# Side-chain substitutions in a minibinder against an Lcl C-terminal domain

The surface covered by the binder consisted of a largely hydrophobic β-strand, the charged loops around it and part of a nearby helix. It belonged to an Lcl C-terminal domain-containing protein from Bacteroidota.

Target sequence: MKKLVLIPFFFLCMKGNAQSIYTEILSKTVLIDGLEVPKQDFPIQMTWKEAKTVCDSLGNGWRLPNLEELNILYRNQQSIGGFAKCPDCYYWSNRIIKKDETIGWFKDFDKGYIIFQPRNNPKKRVRIVRNWILE

Starting sequence of the 65-residue minibinder: DAEDFIRVEIYREGNDFDITAYFSSEDLADRVGKRFDELLDENPGERSDSEIALEAVEEVMKELE

The two are predicted to dock like this:
Amino acid sequence: MKKLVLIPFFFLCMKGNAQSIYTEILSKTVLIDGLEVPKQDFPIQMTWKEAKTVCDSLGNGWRLPNLEELNILYRNQQSIGGFAKCPDCYYWSNRIIKKDETIGWFKDFDKGYIIFQPRNNPKKRVRIVRNWILE
Amino acid sequence: DAEDFIRVEIYREGNDFDITAYFSSEDLADRVGKRFDELLDENPGERSDSEIALEAVEEVMKELE
Repeated sequence: MKKLVLIPFFFLCMKGNAQSIYTEILSKTVLIDGLEVPKQDFPIQMTWKEAKTVCDSLGNGWRLPNLEELNILYRNQQSIGGFAKCPDCYYWSNRIIKKDETIGWFKDFDKGYIIFQPRNNPKKRVRIVRNWILE
Repeated sequence: DAEDFIRVEIYREGNDFDITAYFSSEDLADRVGKRFDELLDENPGERSDSEIALEAVEEVMKELE
């Protein structure tokens, strides 16, 4: 397995492959409570900043869920599908502490707690969302 | 779960400690996060993030009494 996904140059060097992987992920979605949600996580765990960078590059309104949306995903995880089992069952929210993108808030998709752990630039799972508009 | 709660785990490492805080709701997390950011601004660089987090949690927990 290649580790190039974890550095900024991955997006420049693997533009075609990275786009193909995310195109597949984005090709199958469900609609829940006004959100469009892919049926798969990102292929790897990543730091908060890495996850944000990927979302920014995807465009089209794709983003990390806020805390309330993350709870919507948790409550509907069976119908959405594809969520990881513990021990790697922790998902990034869009919330960071002021001025520090290395520390973010995440949710335990087994027990449902929101977790704040202000240390180490950890890697967590990513499930993205966007607003769904009928028009 | 209808009950609001915050749980804290503290692990000491010499004179420092790590904290992990668990929140039952997004409202509690937002309240602590807001307070954390305020405390960070009051005395920048004086305390670790773990110390500030513990104080923010304690203040919000007092409000739940």

All structures and binding outcomes described here were predictions, with no experimental measurement behind them.

In the starting model, the binder's second strand paired with the target strand through backbone hydrogen bonds, from Ala21 to target Phe116 and from Phe23 to target Ile114. The binder's first helix ran from target Leu67 past Trp105 to Lys98, while its second helix lay over Phe116 and Pro118. Each trial was compared with the parent sequence, meaning the best design up to that point.

## The target loops around Pro118 and Lys98

In the first trial, I19S was predicted to be unfavorable for binding, and the parent sequence was retained. Ile19, on the binder's second strand, had rested against target Pro118, whereas serine only grazed Phe116, Gln117 and Pro118. A small hydroxyl side chain probably covered the nonpolar proline ring less well.

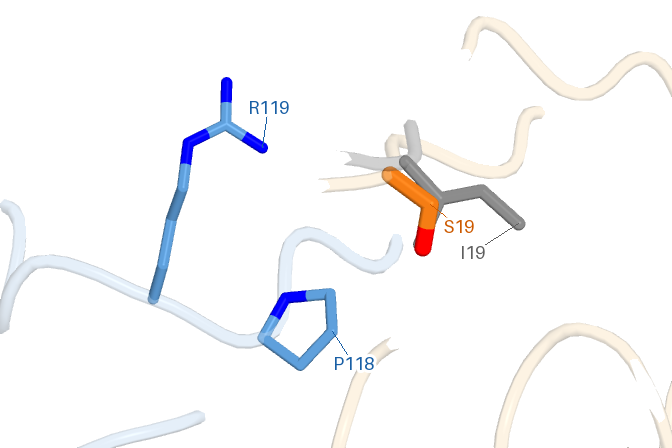
I19S beside target Pro118 and Arg119, with the old side chain in gray, the new one in orange and target residues in blue. Here and below, any dashes link polar atoms that lie close in one sampled model; some don't hold up in repeat predictions, and the text doesn't count them.

Under F36Y, modelled affinity for the target went up, and the variant became the parent sequence. Tyrosine kept the contacts of this first-helix position with target Ile97 and Phe116 and also reached Pro118, while binder Asp49 gained contact with target Arg119. The slightly longer aromatic side chain may have spanned the space between the two target loops more fully.

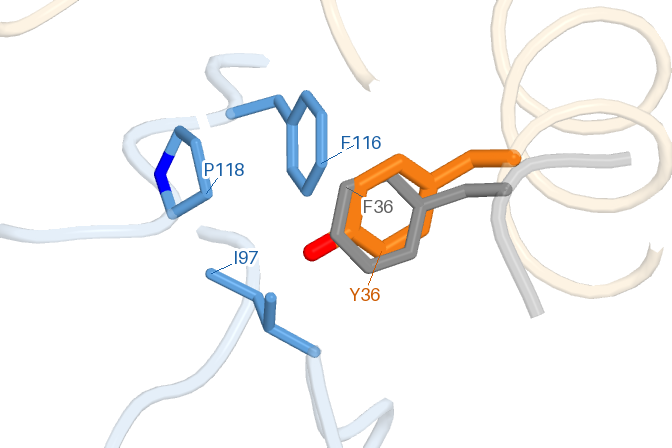
F36Y with target Ile97, Phe116 and Pro118.

In this binder, D49N reduced predicted binding and was not kept. Asp49, in the second helix, had formed a salt bridge with target Lys98 and touched Arg119, whereas the neutral amide lay against Pro118. Binder Asp16 and Phe17 also lost their bonds to Arg119, and new contacts from binder Asp18, Asp37 and Asp41 did not compensate. Since the two side chains are similar in size, the missing charge was the likeliest cause.

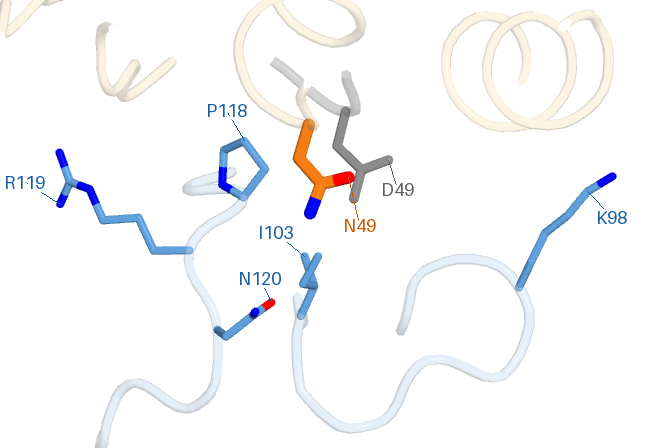
D49N with target Lys98, Ile103, Pro118, Arg119 and Asn120.

## The patch around target Trp105

With F23A, the binder was expected to bind the target far worse, so the parent sequence stood. This strand position kept its backbone hydrogen bond to target Ile114 but lost the ring that had covered Trp105 and Ile114. Binder Val32 picked up contacts with Trp105 and Phe116, but these apparently could not replace a substantial hydrophobic side chain at position 23.

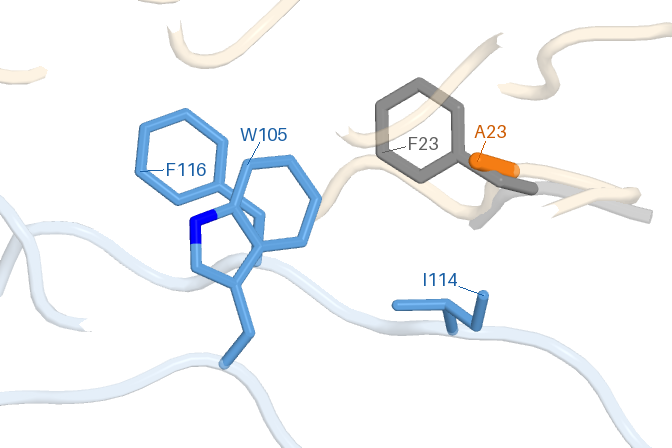
F23A with target Trp105, Ile114 and Phe116.

A29I was computed to be strongly unfavorable for binding and was discarded. The methyl group of Ala29, on the binder's first helix, had sat against target Trp105 and Ile114; with isoleucine, the binder could not be placed reliably on the target. The helix probably approached too closely here to accommodate a branched side chain, however hydrophobic.

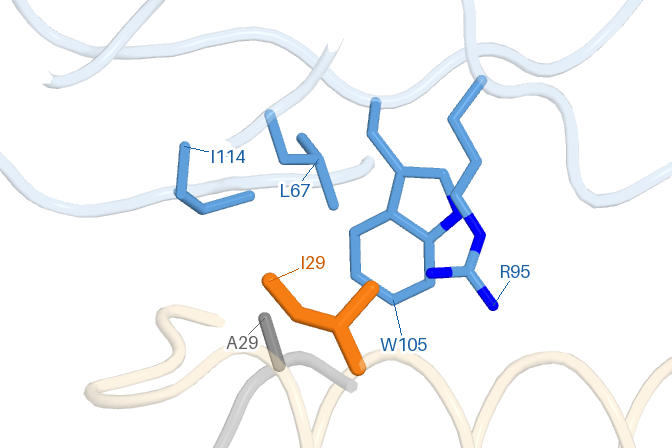
A29I with target Leu67, Arg95, Trp105 and Ile114.

## The target segment from Phe116 to Arg119

Under F17L, predicted affinity went down, and phenylalanine was retained. The backbone of Phe17, on the binder's second strand, had hydrogen-bonded to target Arg119, while leucine made no persistent contact. Arg119 also lost its salt bridge with binder Asp16 and its contact with Asp49. Because the original bond came from the backbone, the ring may have acted indirectly by positioning this end of the strand.

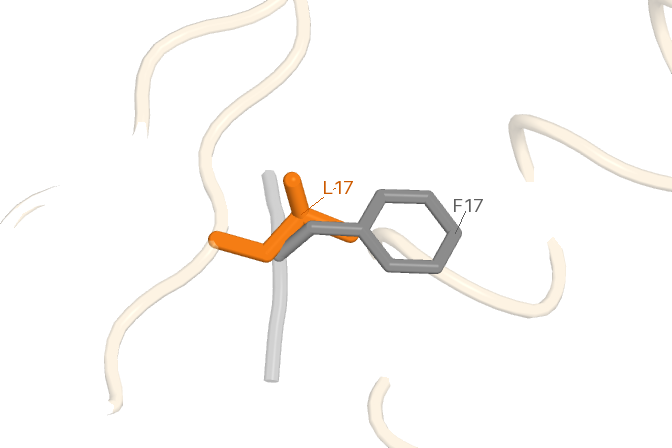
F17L, with no target residue near enough to be drawn.

In this binder, A21Y reduced modelled binding and was not carried forward. Tyrosine preserved the backbone bond and packing with target Phe116 and extended to Pro118. However, binder Ile19 lost Pro118, and Asp49 lost both Lys98 and Arg119. The ring seemed to gain its contact by displacing neighbours, a cost not offset by new contacts from binder Glu26 to target Asn71 and from Asp37 to Lys98.

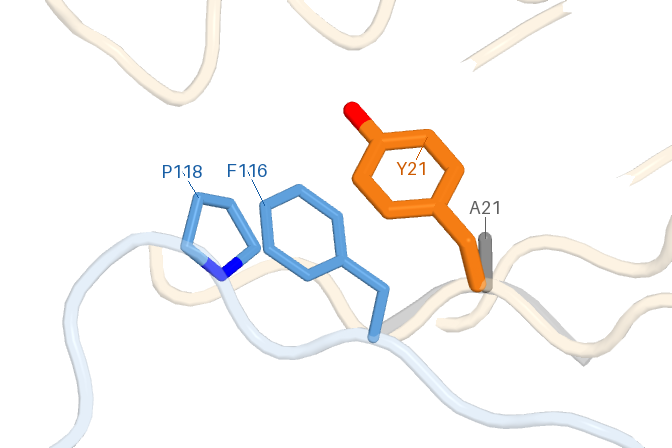
A21Y with target Phe116 and Pro118.

When S50W was made, the binder was predicted to bind worse, leaving the parent sequence unchanged. Ser50, in the second helix, had touched target Arg119, but tryptophan found no lasting partner. Binder Ala21 and Ala53 lost contact with target Phe116, and the salt bridge to Lys98 passed from binder Asp49 to Asp41. The bulky indole may have altered how the helix was seated.

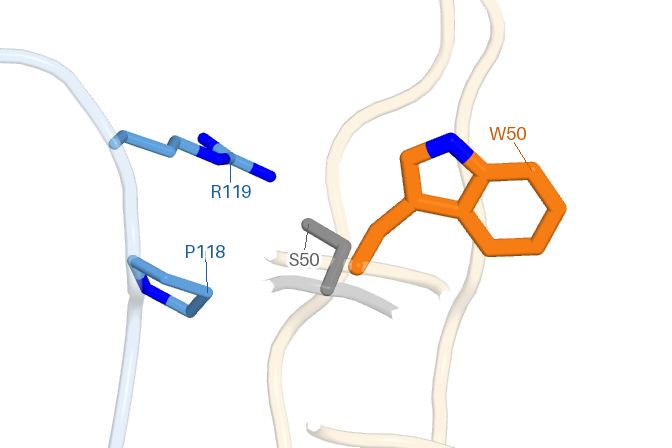
S50W with target Pro118 and Arg119.

## The target helix and the region of Tyr113

E26L was predicted to be favorable for binding and joined F36Y in the parent sequence. Glu26, in the binder's first helix, had contacted target Leu67, Glu68 and Ile114 and hydrogen-bonded to the Glu68 backbone. Leucine kept the same neighbours without that bond, while binder Asp49 lost contact with Arg119. A nonpolar side chain plausibly suited Leu67 and Ile114 better, and it removed a negative charge from beside Glu68.

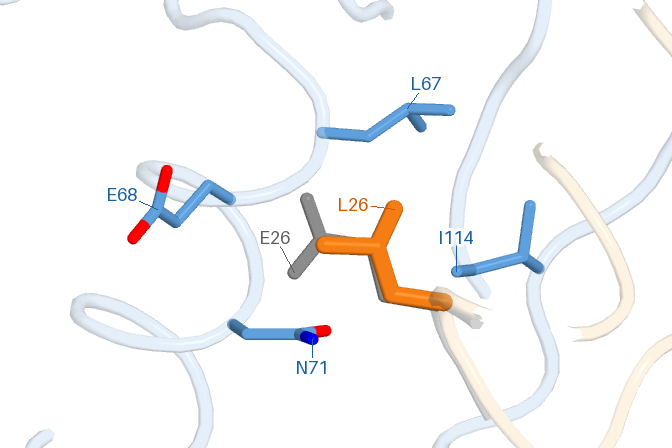
E26L with target Leu67, Glu68, Asn71 and Ile114.

Under R7W, computed affinity held roughly steady, and the substitution was not adopted. Arg7, on the binder's first strand, had only brushed target Tyr113, and tryptophan made no consistent contact. Although binder Asp49 regained Arg119, position 7 appeared too peripheral for this exchange to matter much.

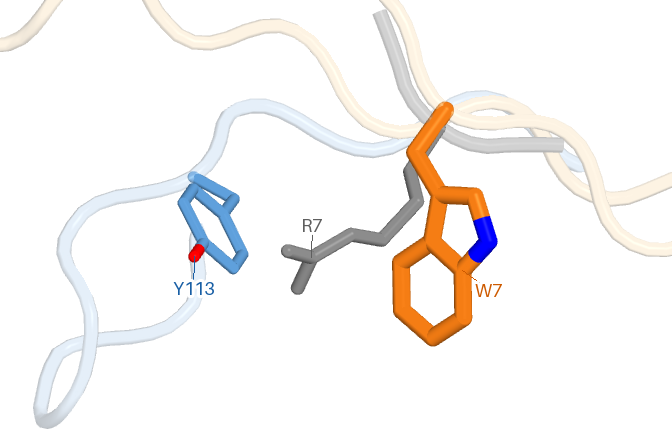
R7W with target Tyr113.

In this binder, L26W and D37L together sharply reduced predicted binding, and neither was kept. On the first helix, Leu26 had met target Leu67, Glu68 and Ile114, and Asp37 had lain against Lys98. The variant yielded no dependable bound arrangement. Tryptophan may have been too large for its site, or leucine a poor neighbour for the lysine's charge, but the trial could not separate these effects.

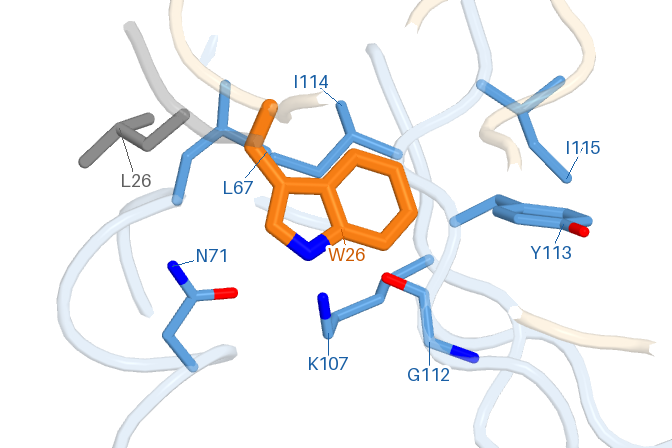
L26W, with the variant laid onto the earlier design's pose, among target residues including Leu67, Asn71, Tyr113 and Ile114.

With Y22E, the binder was expected to bind the target worse, and tyrosine stayed. Tyr22, on the pairing strand, had lain across target Tyr113 and Ile115, whereas glutamate reached only Tyr113. No other contact changed, which suggested that this hydrophobic pair was better served by a broad ring than by a carboxylate.

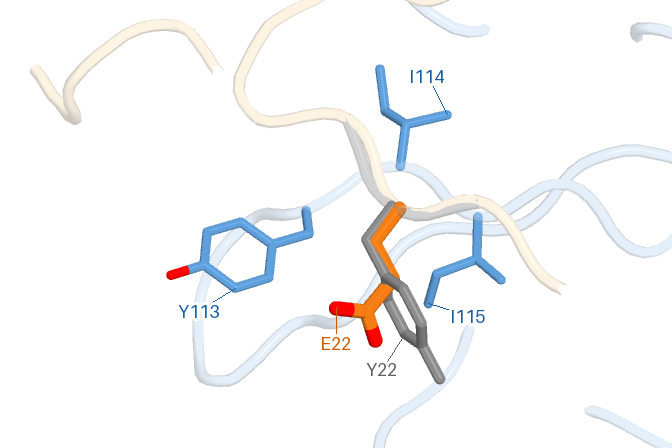
Y22E with target Tyr113, Ile114 and Ile115.

## The paired strands and their neighbours

The combination of D18F and F23I was predicted to be favorable for binding, and both strand substitutions entered the parent sequence. Phe18 lay against target Arg119 in place of a salt bridge, an arrangement that can allow a cation–π interaction. Ile23 kept the backbone bond and the contacts with target Trp105 and Ile114. It gave up Phe116, but binder Val32 now met both Trp105 and Phe116.

The predicted gain came although binder Asp16 and Phe17 lost their bonds to Arg119, Ile19 drew away from Pro118, and Asp49 approached the like-charged target Glu101. Neither substitution could be credited alone.

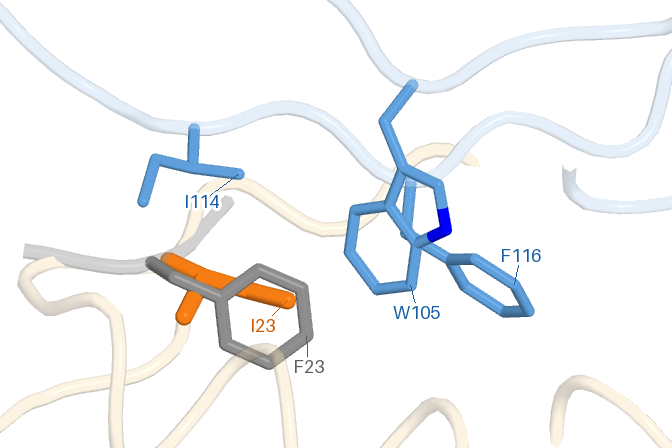
F23I with target Trp105, Ile114 and Phe116.

Under F18D and I23M, modelled affinity went down, and the parent sequence was retained. Asp18 recovered its salt bridge with target Arg119, and the earlier contacts of binder Asp16, Phe17 and Ile19 returned. Methionine kept the backbone bond and touched Trp105 but lost side-chain contact with Ile114, while binder Val57 lost Phe116. The restored polar network may have been worth less than the lost packing, though either substitution could have been responsible.

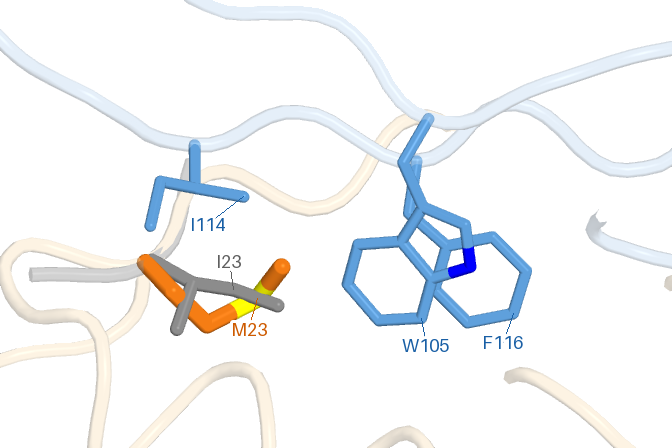
I23M with target Trp105, Ile114 and Phe116.

In this binder, F5Y with L26F greatly reduced predicted binding, and both were dropped. Tyr5, in a binder loop, stayed against target Tyr113 and added a hydrogen bond to it. Phe26 still met target Leu67 and Glu68 but no longer Ile114, and binder Val57 again lost Phe116. A poor aromatic fit at position 26 would agree with the trial containing L26W, but neither ring was tested alone, and these modest contact changes did not fully explain so large a decline.

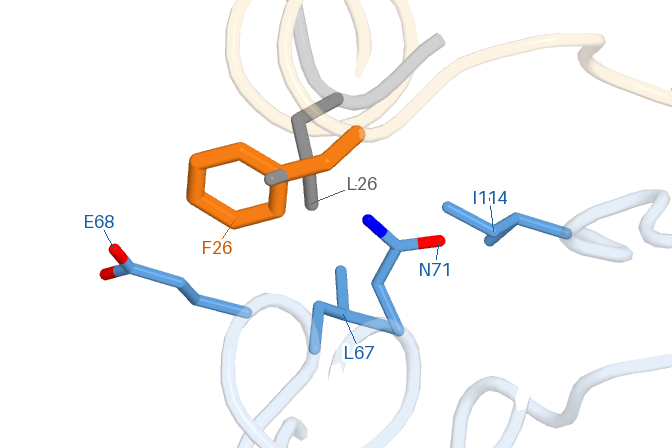
L26F with target Leu67, Glu68, Asn71 and Ile114.

When I19V was made, the binder was predicted to bind about equally well, and isoleucine was kept. In this parent sequence, Ile19 only skimmed target Phe116, Gln117 and Pro118, and valine did the same. Unlike the earlier serine, valine preserved a hydrophobic, β-branched side chain suited to a strand, and there was by now little target contact to lose.

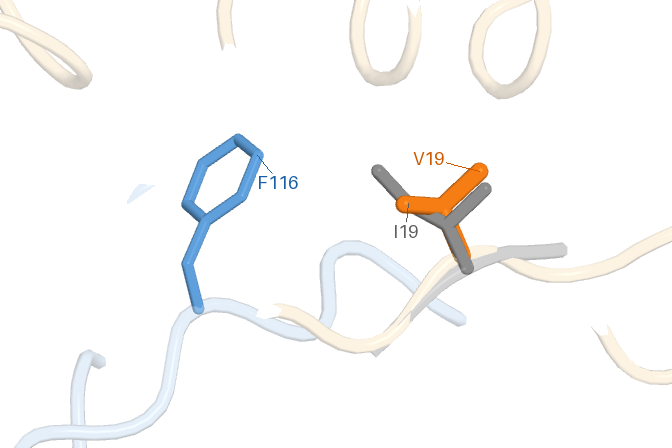
I19V with target Phe116.

## The interface as a whole

The best design overall carried D18F, F23I, E26L and F36Y. It was predicted to bind far better than the starting design, and its interface was modelled with confidence.

Final sequence: DAEDFIRVEIYREGNDFFITAYISSLDLADRVGKRYDELLDENPGERSDSEIALEAVEEVMKELE

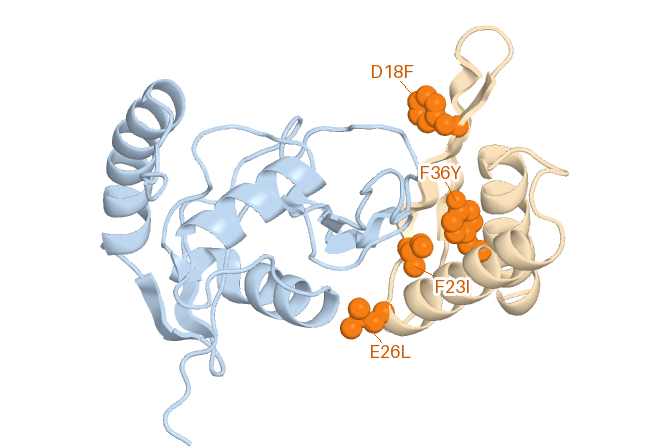
The final complex, with the target in pale blue, the binder in pale orange and side chains that differ from the start as orange spheres.

The predictions favored a binder strand paired through positions 21 and 23 with target Phe116 and Ile114, surrounded by hydrophobic side chains of closely matched size. Over target Trp105 and Ile114, this meant isoleucine or phenylalanine at binder position 23 beside a small alanine at 29. Leucine was preferred to glutamate at 26, facing target Leu67 and Glu68. Tyrosine suited both position 22, across target Tyr113 and Ile115, and position 36, against Ile97 and Phe116. Binder Val32, Ala53 and Val57 completed the cover of Phe116 but were never varied.

At the charged rim, the models favored aspartate at binder position 49 for target Lys98, and retained an untested salt bridge from binder Asp30 to Arg95. Phenylalanine at 18, against target Arg119, was supported only in combination with Ile23. The predictions argued against alanine at 23, serine at 19, glutamate at 22, leucine at 17 and loss of the charge at 49. They also disfavored added bulk at 21, 29 and 50 and, less certainly, aromatic rings at 26.